# Shaping a nanobody against a DUF4252 domain protein

Our target was a DUF4252 domain-containing protein from Rikenellaceae, with this sequence: MKMKVIAMLAAFALTASAVQAQELPRKVQNVEVLDLDGKPAKLPYFGEKNLMIFYVDPDRHKQNEDFTIELEQNHRAESDNIHGFGVMNLKDAPMVPNGMARNMAKKRTAKNGATVLADQNRILSTAWALGDCNNQFVLMIVSKEGELVFLRKGELSDADKEAFYETIEKYK

The starting binder was a nanobody: QVQLQESGGGLVQAGGSLRLSCAVSGITVSSHDMYWYRQAPGKQRELVAIIMSDDIIDYADSAKGRFTISRDNTKNTVYLQMDNLKPEDTAVYYCNAFAGNRHYWGQGTQVTVSS

Backbone model:
């Protein structure tokens, strides 16, 4: 008797979780996270340019490295209308203190010129309803109208990469 | 299989120096993120130094200016040079490697700094 009730509740909880998936495109709002000095910063060019956003758990910084190298080399997502930047998901990366993680990113961005912000409190994932981003590489496109139009989490399949290129082409 | 073996710990007087070594097998130290942690009795383990696969280096505030992390790619070994040691540096020091999306640990080496 009690085991059957527990099993039913577990099954119901699993189906309720599946209902939380959200459709695209959907409106999102700008958020305030930190710059690499630990000061408040909003997402750059939100509402002004189409955004290519990498929201990455530092424990998974090498996930999809083949794709990010490819993207840098082929220039297929480059446009005056697109701004690309990274946001570190530091809340889900407890092995390195937040200040040290930001300082290392500062040293790296000084070398390569990339723009990287720090999210220490899951602000981005909560505000945009991204779900659990622990151990995830999250790739997003946000239109200049403030719509989330592309979202992929984790290891990118060839189909995911093709969908990204098809989508980003529309926003050049 | 990734294996890490620390050595070079011991007893040293305050103001002295030690060089810790971490011999690594199963991965190349030049292409992986490498860490030194320490744990004093009754305390939480803390990160002391990191050298990233792209050679970005950083230190905990307690180690800056006194400790230097480095690697020797020909010996596949990571080092922690510790200078001007203080009694509060007394701890077990652990080498750590990040490979295959997980962290691997050595057995640790004891450093004891007497006043």
């Amino acid at each position: 008797m009690k085991m059957k009730v527990i099993a039913m509740l577990a099954a119901f909880a699993l189906t309720a979780s599946a209902v939380q998936a959200q459709e695209l495109p959907r409106k999102v709002q700008n958020v305030e996270v930190l710059d690499l000095d630990g000061k408040p910063a909003k997402l750059p060019y939100f509402g002004e340019k189409n955004l290519m956003i990498f929201y990455v758990d530092p424990d998974r910084h090498k996930q999809n490295e083949d794709f990010t190298i490819e993207l840098e080399q082929n220039h297929r997502a480059e446009s005056d209308n697109i701004h690309g930047f990274g946001v570190m998901n530091l809340k889900d990366a407890p092995m390195v203190p937040n200040g040290m993680a930001r300082n290392m990113a500062k040293k790296r961005t000084a070398k390569n010129g990339a723009t990287v912000l720090a999210d220490q409190n899951r602000i981005l994932s909560t505000a945009w309803a991204l779900g659990d981003c622990n151990n995830q590489f999250v790739l997003m496109i946000v239109s200049k109208e403030g719509e989330l139009v592309f979202l992929r989490k984790g290891e990118l399949s060839d189909a995911d990469k093709e969908a990204f290129y098809e989508t980003i082409e529309k926003y050049k | 299989q990734v294996q890490l073996q620390e050595s070079g710990g011991g007893l040293v007087q305050a103001g002295g120096s030690l060089r810790l070594s971490c011999a690594v097998s199963g991965i190349t130290v030049s292409s992986h993120d490498m860490y030194w942690y320490r744990q004093a009795p009754g305390k939480q383990r803390e990160l002391v130094a990191i050298i990233m696969s792209d050679d970005i280096i950083d230190y905990a505030d307690s180690a800056k200016g006194r400790f230097t992390i480095s690697r020797d790619n020909t010996k596949n070994t990571v080092y922690l040079q510790m200078d001007n040691l203080k009694p509060e540096d007394t701890a077990v020091y652990y080498c750590n490697a990040f490979a295959g999306n997980r962290h691997y640990w050595g057995q640790g080496t004891q450093v004891t700094v007497s006043s």

Residues are numbered sequentially along each chain, without an antibody numbering scheme. Every structure and every change in binding described here was predicted by computer, and none was measured at the bench.

The site had two parts. A helical stretch of the target presented Met100 and Met104 alongside Asn103, Lys107, Arg108 and Lys111, and faced mainly the nanobody's CDR2. The target's loops supplied a polar run from Pro58 to Lys62, including Asp59 and Arg60, and a hydrophobic patch of Met95, Val96 and Pro97. CDR3 and the framework met these loops, with CDR1 and part of CDR2 reaching His61 and Lys62.

Each candidate was built on the best design so far, which we will call the template, and compared with it. Mutations were always in the binder.

## CDR3 and the loop around Asp59

We began with histidine 103 to arginine, in CDR3, where the histidine lay against the target's Met95. The modelled interface was essentially unchanged, and the starting design remained the template. Arginine kept the Met95 contact and formed a salt bridge with the target's Asp59, while the binder's Met52 picked up a contact with His61. Complementary charges alone brought no clear benefit, perhaps because pairing them meant giving up favorable contacts with water.

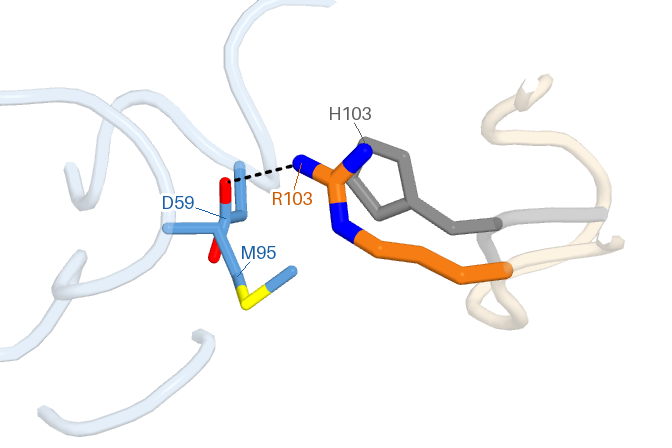
Histidine 103 to arginine beside Asp59 and Met95, with the old side chain in gray, the new one in orange and target residues in blue. Throughout, dashed lines are the polar contacts of just the one model drawn; a bond that most other predictions lack is treated as absent in the text.

The next candidate combined histidine 103 to arginine with phenylalanine 98 to leucine. The histidine had touched Met95, and the phenylalanine, also in CDR3, had rested against the target's Asp59. This time the modelled interface improved, and both mutations entered the template. Leu98 still touched Asp59, and Arg103 made the same contacts as in the previous candidate. Since arginine alone had been neutral, the leucine apparently made the difference, by itself or in partnership. A smaller, nonaromatic side chain may have fitted the loop more comfortably.

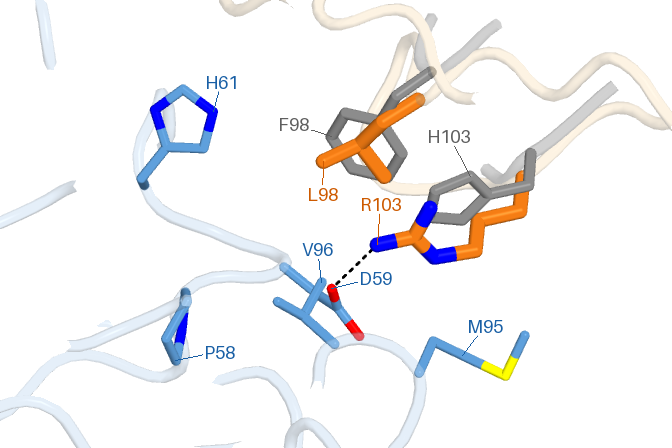
Histidine 103 to arginine and phenylalanine 98 to leucine, with the target's Pro58, Asp59, His61, Met95 and Val96.

Nearby, the binder's Asn101 leaned on the target's Arg60, and we tried asparagine 101 to glutamine. The modelled interface held steady, so the asparagine stayed. Glutamine touched the same arginine, and lengthening the amide side chain by one carbon seemed to offer nothing new.

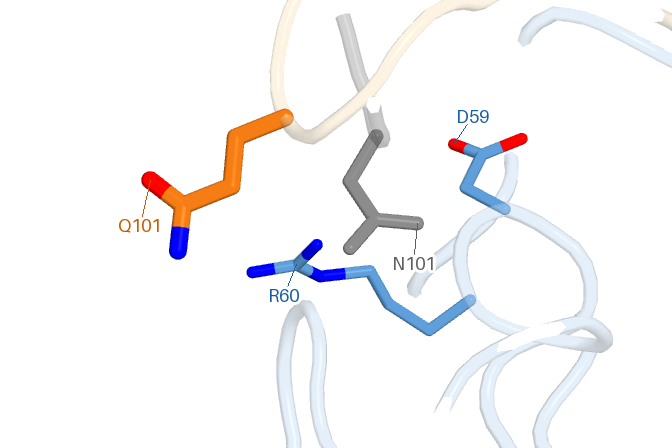
Asparagine 101 to glutamine near the target's Asp59 and Arg60.

## CDR2 at the helix, CDR3 at the loop

Across the site came aspartate 58 to phenylalanine. This CDR2 aspartate lay against the target's Met100 and Met104 and formed a salt bridge with Lys107. The modelled interface deteriorated sharply. The ring touched both methionines, Asn103 and Lys107, but could not pair with the lysine's charge. Other contacts shifted too: the binder's Asp54 traded Arg108 for Lys111, Asp33 and Met52 engaged Arg108, Leu47 lost Val96, and Ile56 lost Met104. Replacing a small acid with a bulky ring had probably disturbed the seating of the whole CDR2 face.

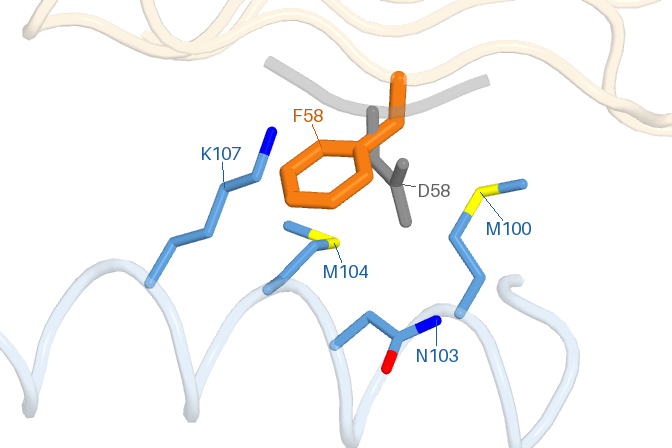
Aspartate 58 to phenylalanine among the target's Met100, Asn103, Met104 and Lys107.

Back in CDR3, leucine 98 to tyrosine replaced a side chain that rested against the target's Asp59. The result was a deterioration of the modelled interface, and the leucine was retained. Tyrosine kept that contact and added hydrogen bonds to the Asp59 backbone and to Arg60. Those bonds may not have repaid the cost of accommodating an aromatic ring again.

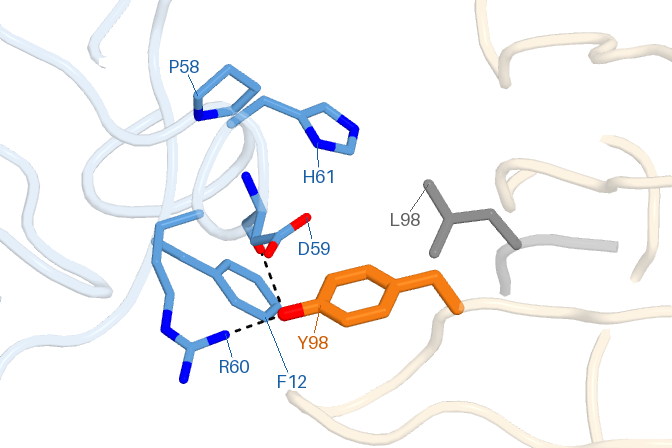
Leucine 98 to tyrosine, with the target's Phe12, Pro58, Asp59, Arg60 and His61.

Then came asparagine 101 to glycine, removing the side chain that touched the target's Arg60. The modelled interface improved, and this candidate became the template. Glycine only grazed Asp59 and Arg60, so direct contacts did not explain the gain. Because glycine permits backbone angles that other residues find costly, it may have let CDR3 turn more easily beside the target loop.

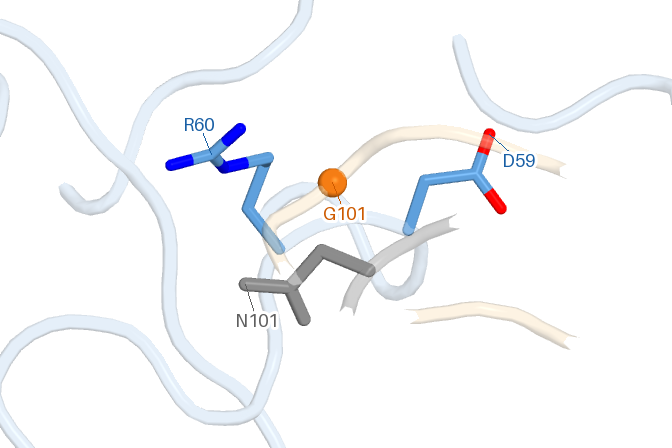
Asparagine 101 to glycine beside the target's Asp59 and Arg60.

We next paired aspartate 54 to threonine with glycine 101 to phenylalanine. The CDR2 aspartate had formed a salt bridge with the target's Arg108, while the glycine had only skimmed Asp59 and Arg60. Here the modelled interface deteriorated severely, and the prediction gave no reliable placement of the binder from which to read new contacts. Losing an acid near the basic helix or crowding the CDR3 turn could each have contributed, but we could not separate them.

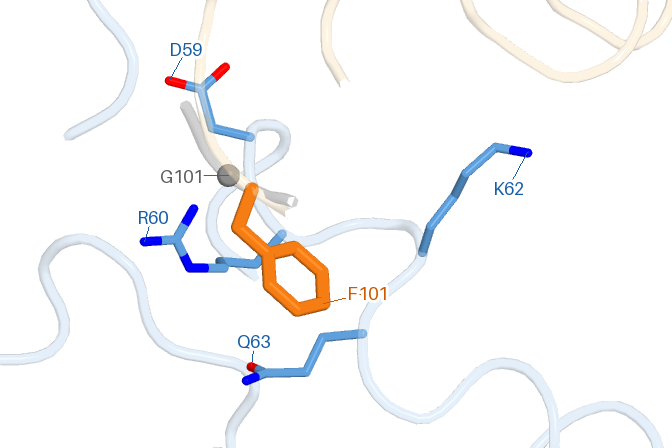
Glycine 101 to phenylalanine, with the target's Asp59, Arg60, Lys62 and Gln63.

Another candidate made two CDR2 mutations, isoleucine 50 to phenylalanine and isoleucine 57 to proline. Ile50 had nestled against the target's Val96, Met100 and Met104, and Ile57 had hydrogen-bonded through its backbone to Lys107. The modelled interface deteriorated, so neither was kept. Proline preserved the backbone bond, and phenylalanine reached both methionines but lost Val96. The binder's Asp58 also lost Met104, while Met52 gained Arg108. The ring may have fitted the hydrophobic patch poorly, or the proline may have strained CDR2.

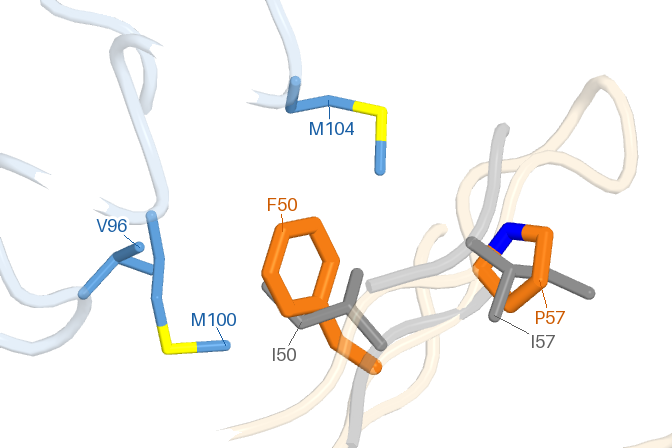
Isoleucine 50 to phenylalanine and isoleucine 57 to proline, with the target's Val96, Met100 and Met104.

## CDR1 and its neighbors

Serine 31 to glycine, in CDR1, arrived together with glycine 100 to proline, in CDR3. In this template the serine only brushed the target's Lys62, and the glycine's backbone hydrogen-bonded to Arg60. Little changed in the modelled interface, and the template stood. Gly31 remained a marginal neighbor of Lys62, while Pro100 lost the hydrogen bond and made only faint contact with Arg60. That bond therefore seemed dispensable, at least in this combination.

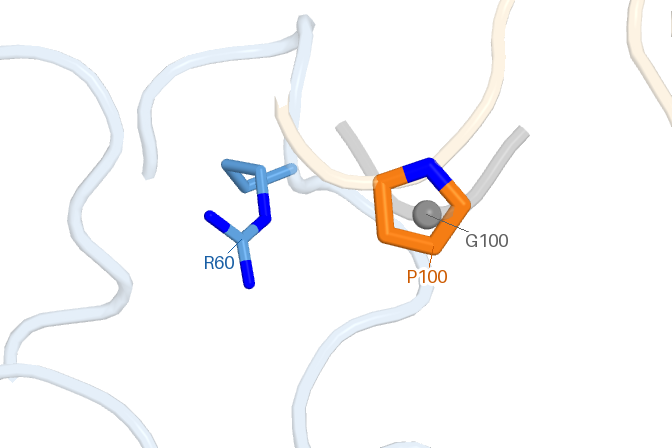
Glycine 100 to proline next to the target's Arg60.

We then tested tyrosine 35 to lysine with arginine 103 to lysine. The CDR1 tyrosine had scarcely reached the target's Val96, while the arginine paired with Asp59 and lay against Met95. With these two, the modelled interface deteriorated. Lys35 still just grazed Val96, and Lys103 kept both the salt bridge and the methionine contact, so the contacts offered no explanation. A charge near the hydrophobic patch, or the loss of arginine's broad, flat tip, might have been responsible.

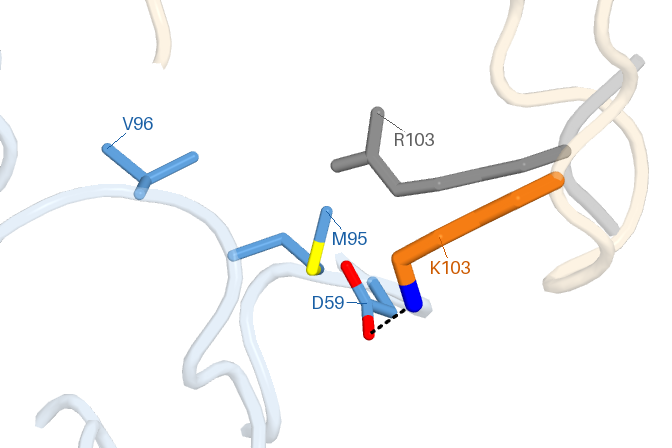
Arginine 103 to lysine, with the target's Asp59, Met95 and Val96.

Next were tyrosine 35 to tryptophan and leucine 98 to tyrosine, replacing a faint contact with the target's Val96 and a firmer one with Asp59. A large deterioration of the modelled interface followed. Tryptophan came no closer to engaging Val96, and Tyr98 touched Asp59 and Arg60 without its earlier hydrogen bonds. The binder's Gly100 lost its bond to Arg60, while Asp54 gained a backbone bond to Lys111. Tyr98 had already been unfavorable alone. Tryptophan may have added crowding, although the template had also changed since that test.

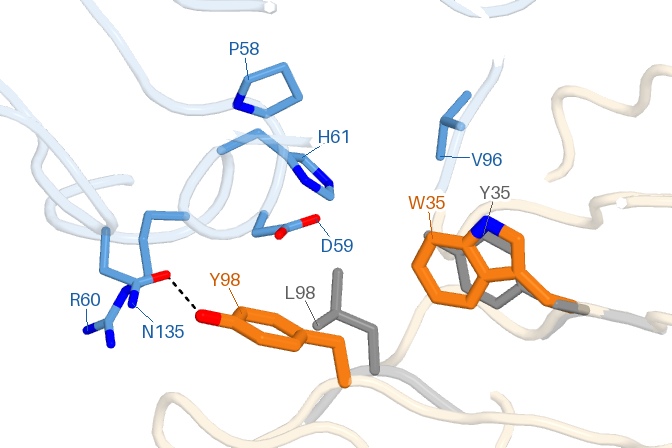
Leucine 98 to tyrosine and tyrosine 35 to tryptophan, with the target's Pro58, Asp59, Arg60, His61, Val96 and Asn135.

## Around the CDR2 turn and along CDR3

Aspartate 55 to glycine altered a CDR2 residue that had no consistent partner on the target. The modelled interface stayed about level, and the mutation was not carried forward. Glycine found no partner either, which suggested that this particular acid contributed little.

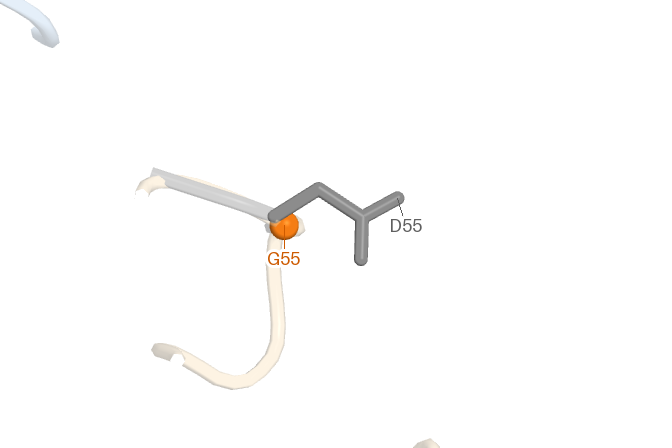
Aspartate 55 to glycine, with no target residue close enough to be drawn.

The following candidate carried aspartate 33 to proline and aspartate 54 to glutamate. Asp33, in CDR1, had hydrogen-bonded to the target's His61, and Asp54 had paired with Arg108. The modelled interface deteriorated greatly. Proline touched His61 without the hydrogen bond, and glutamate, despite keeping the charge, made no lasting target contact. The binder's Asp58 lost its salt bridge to Lys107, while Asp55 gained one to Lys111. The polar network had apparently been disrupted, though neither mutation could be singled out.

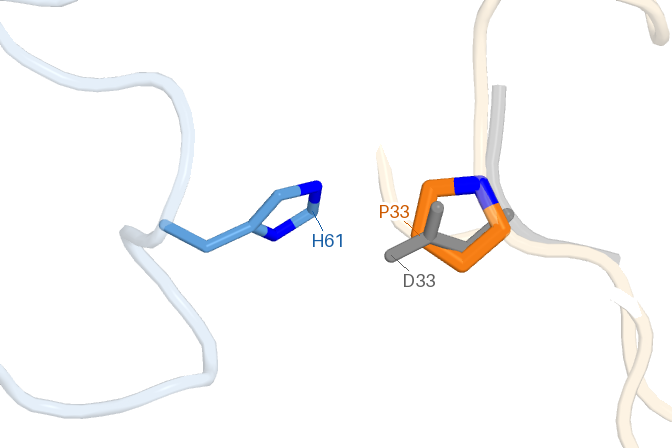
Aspartate 33 to proline beside the target's His61.

With leucine 98 to lysine, we returned to the side chain resting against the target's Asp59. The modelled interface deteriorated steeply. Yet lysine kept that contact, formed a salt bridge with Asp59 and hydrogen-bonded to the backbone of the target's Pro58. Stripping water from a charged group in a close-fitting spot may have cost more than these bonds returned.

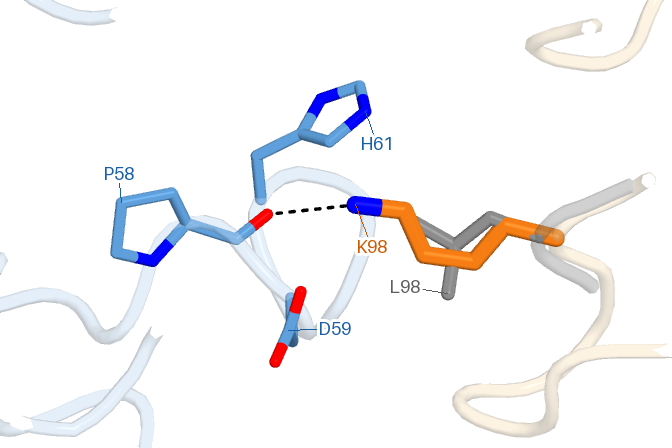
Leucine 98 to lysine, with the target's Pro58, Asp59 and His61.

Isoleucine 57 to tryptophan changed a residue that held the target's Lys107 through a backbone hydrogen bond. We saw no appreciable change in the modelled interface and kept the isoleucine. Tryptophan preserved the bond, as expected for a contact made by the main chain. The binder's Asp58 lost its salt bridge to Lys107, which hinted that the earlier setback with phenylalanine 58 involved more than that one charge pair.

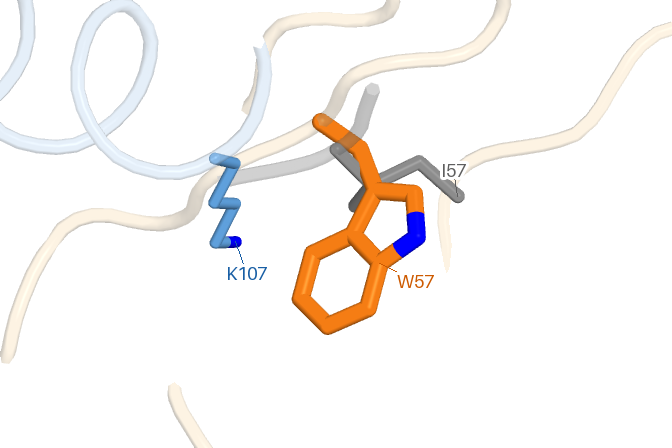
Isoleucine 57 to tryptophan near the target's Lys107.

Leucine 98 to isoleucine exchanged the side chain against the target's Asp59 for its isomer. The modelled interface deteriorated, leaving leucine in place. Isoleucine still touched Asp59, so the contacts did not distinguish them. Its branch lies closer to the backbone, and the result suggested that exact shape mattered here as well as hydrophobicity.

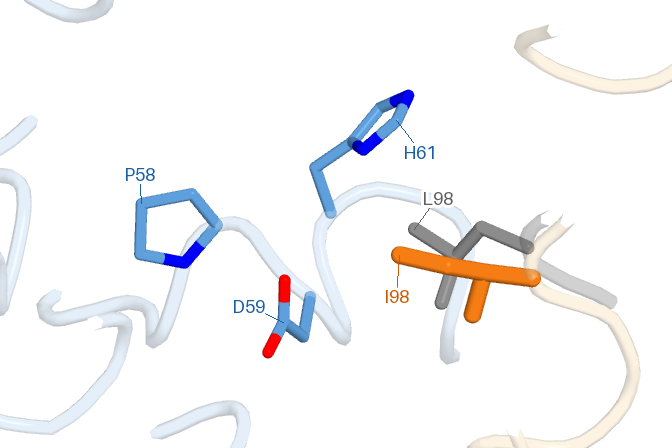
Leucine 98 to isoleucine beside the target's Pro58, Asp59 and His61.

In CDR2 we tried methionine 52 to aspartate, where the methionine lay against the target's Met104. The modelled interface improved, giving us a new template. Aspartate retained the Met104 contact and formed a salt bridge with Arg108, while the binder's Asp54 gave up its own bridge to that arginine. Position 52 was probably the better place from which to meet Arg108, since one short side chain could both pair with it and touch the helix.

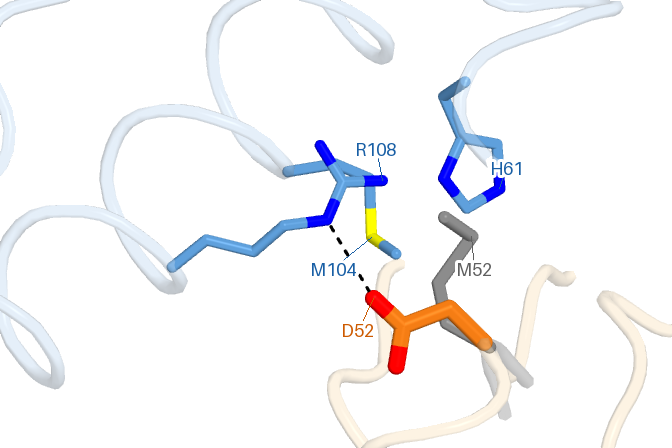
Methionine 52 to aspartate, with the target's His61, Met104 and Arg108.

On that template came glycine 101 to leucine with arginine 103 to histidine. The glycine had lightly brushed the target's Asp59, Arg60 and Asn135, and the arginine had engaged Asp59 and Met95. The modelled interface deteriorated, and both were set aside. Leucine rested against Arg60, histidine kept Met95 but lost the salt bridge, and the binder's Gly100 lost its backbone bond to Arg60. This was consistent with a preference for glycine in the turn, although the histidine may have shared the blame.

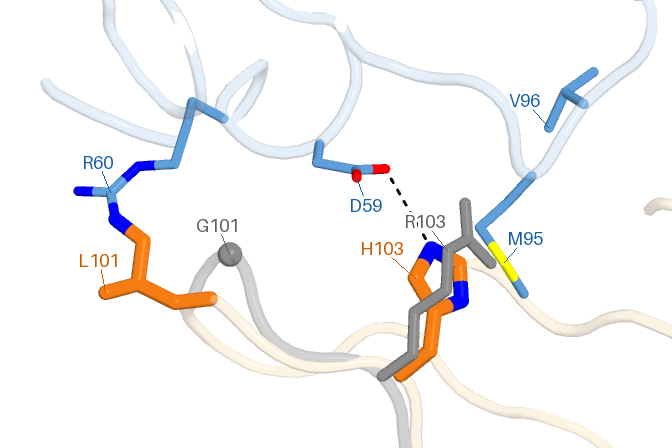
Arginine 103 to histidine and glycine 101 to leucine, with the target's Asp59, Arg60, Met95 and Val96.

## The complex as a whole

The best design carried methionine 52 to aspartate, phenylalanine 98 to leucine, asparagine 101 to glycine and histidine 103 to arginine. Its modelled interface was confidently predicted and greatly improved over the start.

Its sequence was: QVQLQESGGGLVQAGGSLRLSCAVSGITVSSHDMYWYRQAPGKQRELVAIIDSDDIIDYADSAKGRFTISRDNTKNTVYLQMDNLKPEDTAVYYCNALAGGRRYWGQGTQVTVSS

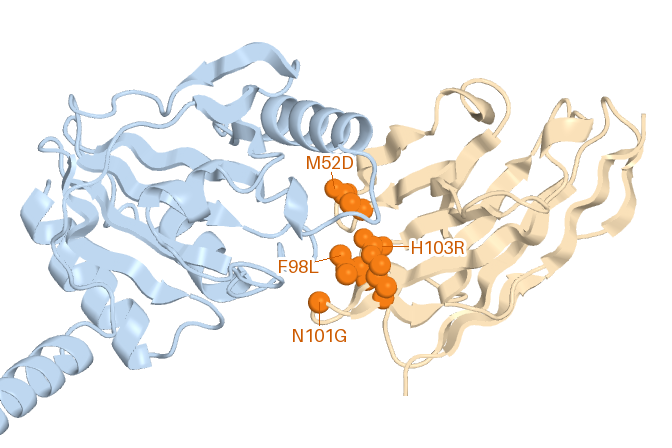
The whole final complex, with the target in pale blue, the binder in pale orange and side chains that differ from the start as orange spheres.

So what did this target want? Along its helix, the predictions favored short acids at binder positions 52 and 58, facing Arg108 and Lys107. Leu47, Ile50 and Ile56 supplied aliphatic contacts across the hydrophobic patch and helix, while position 57 contributed its backbone. The binder's Asp33 and Ser53 hydrogen-bonded to His61 and Lys62, and Tyr37 and Trp105 held Met95, though none of these was tested alone.

In CDR3, the predictions favored leucine at 98 and glycine at 101, accompanied by arginine at 103 reaching Asp59 and Met95. They disfavored aromatic rings at 58 and 98, lysine or isoleucine at 98, and, less certainly, bulky side chains at 101 or replacements at 35. Extra hydrogen bonds and salt bridges did not reliably improve the modelled interface, which appeared to depend on side chains first fitting the space available.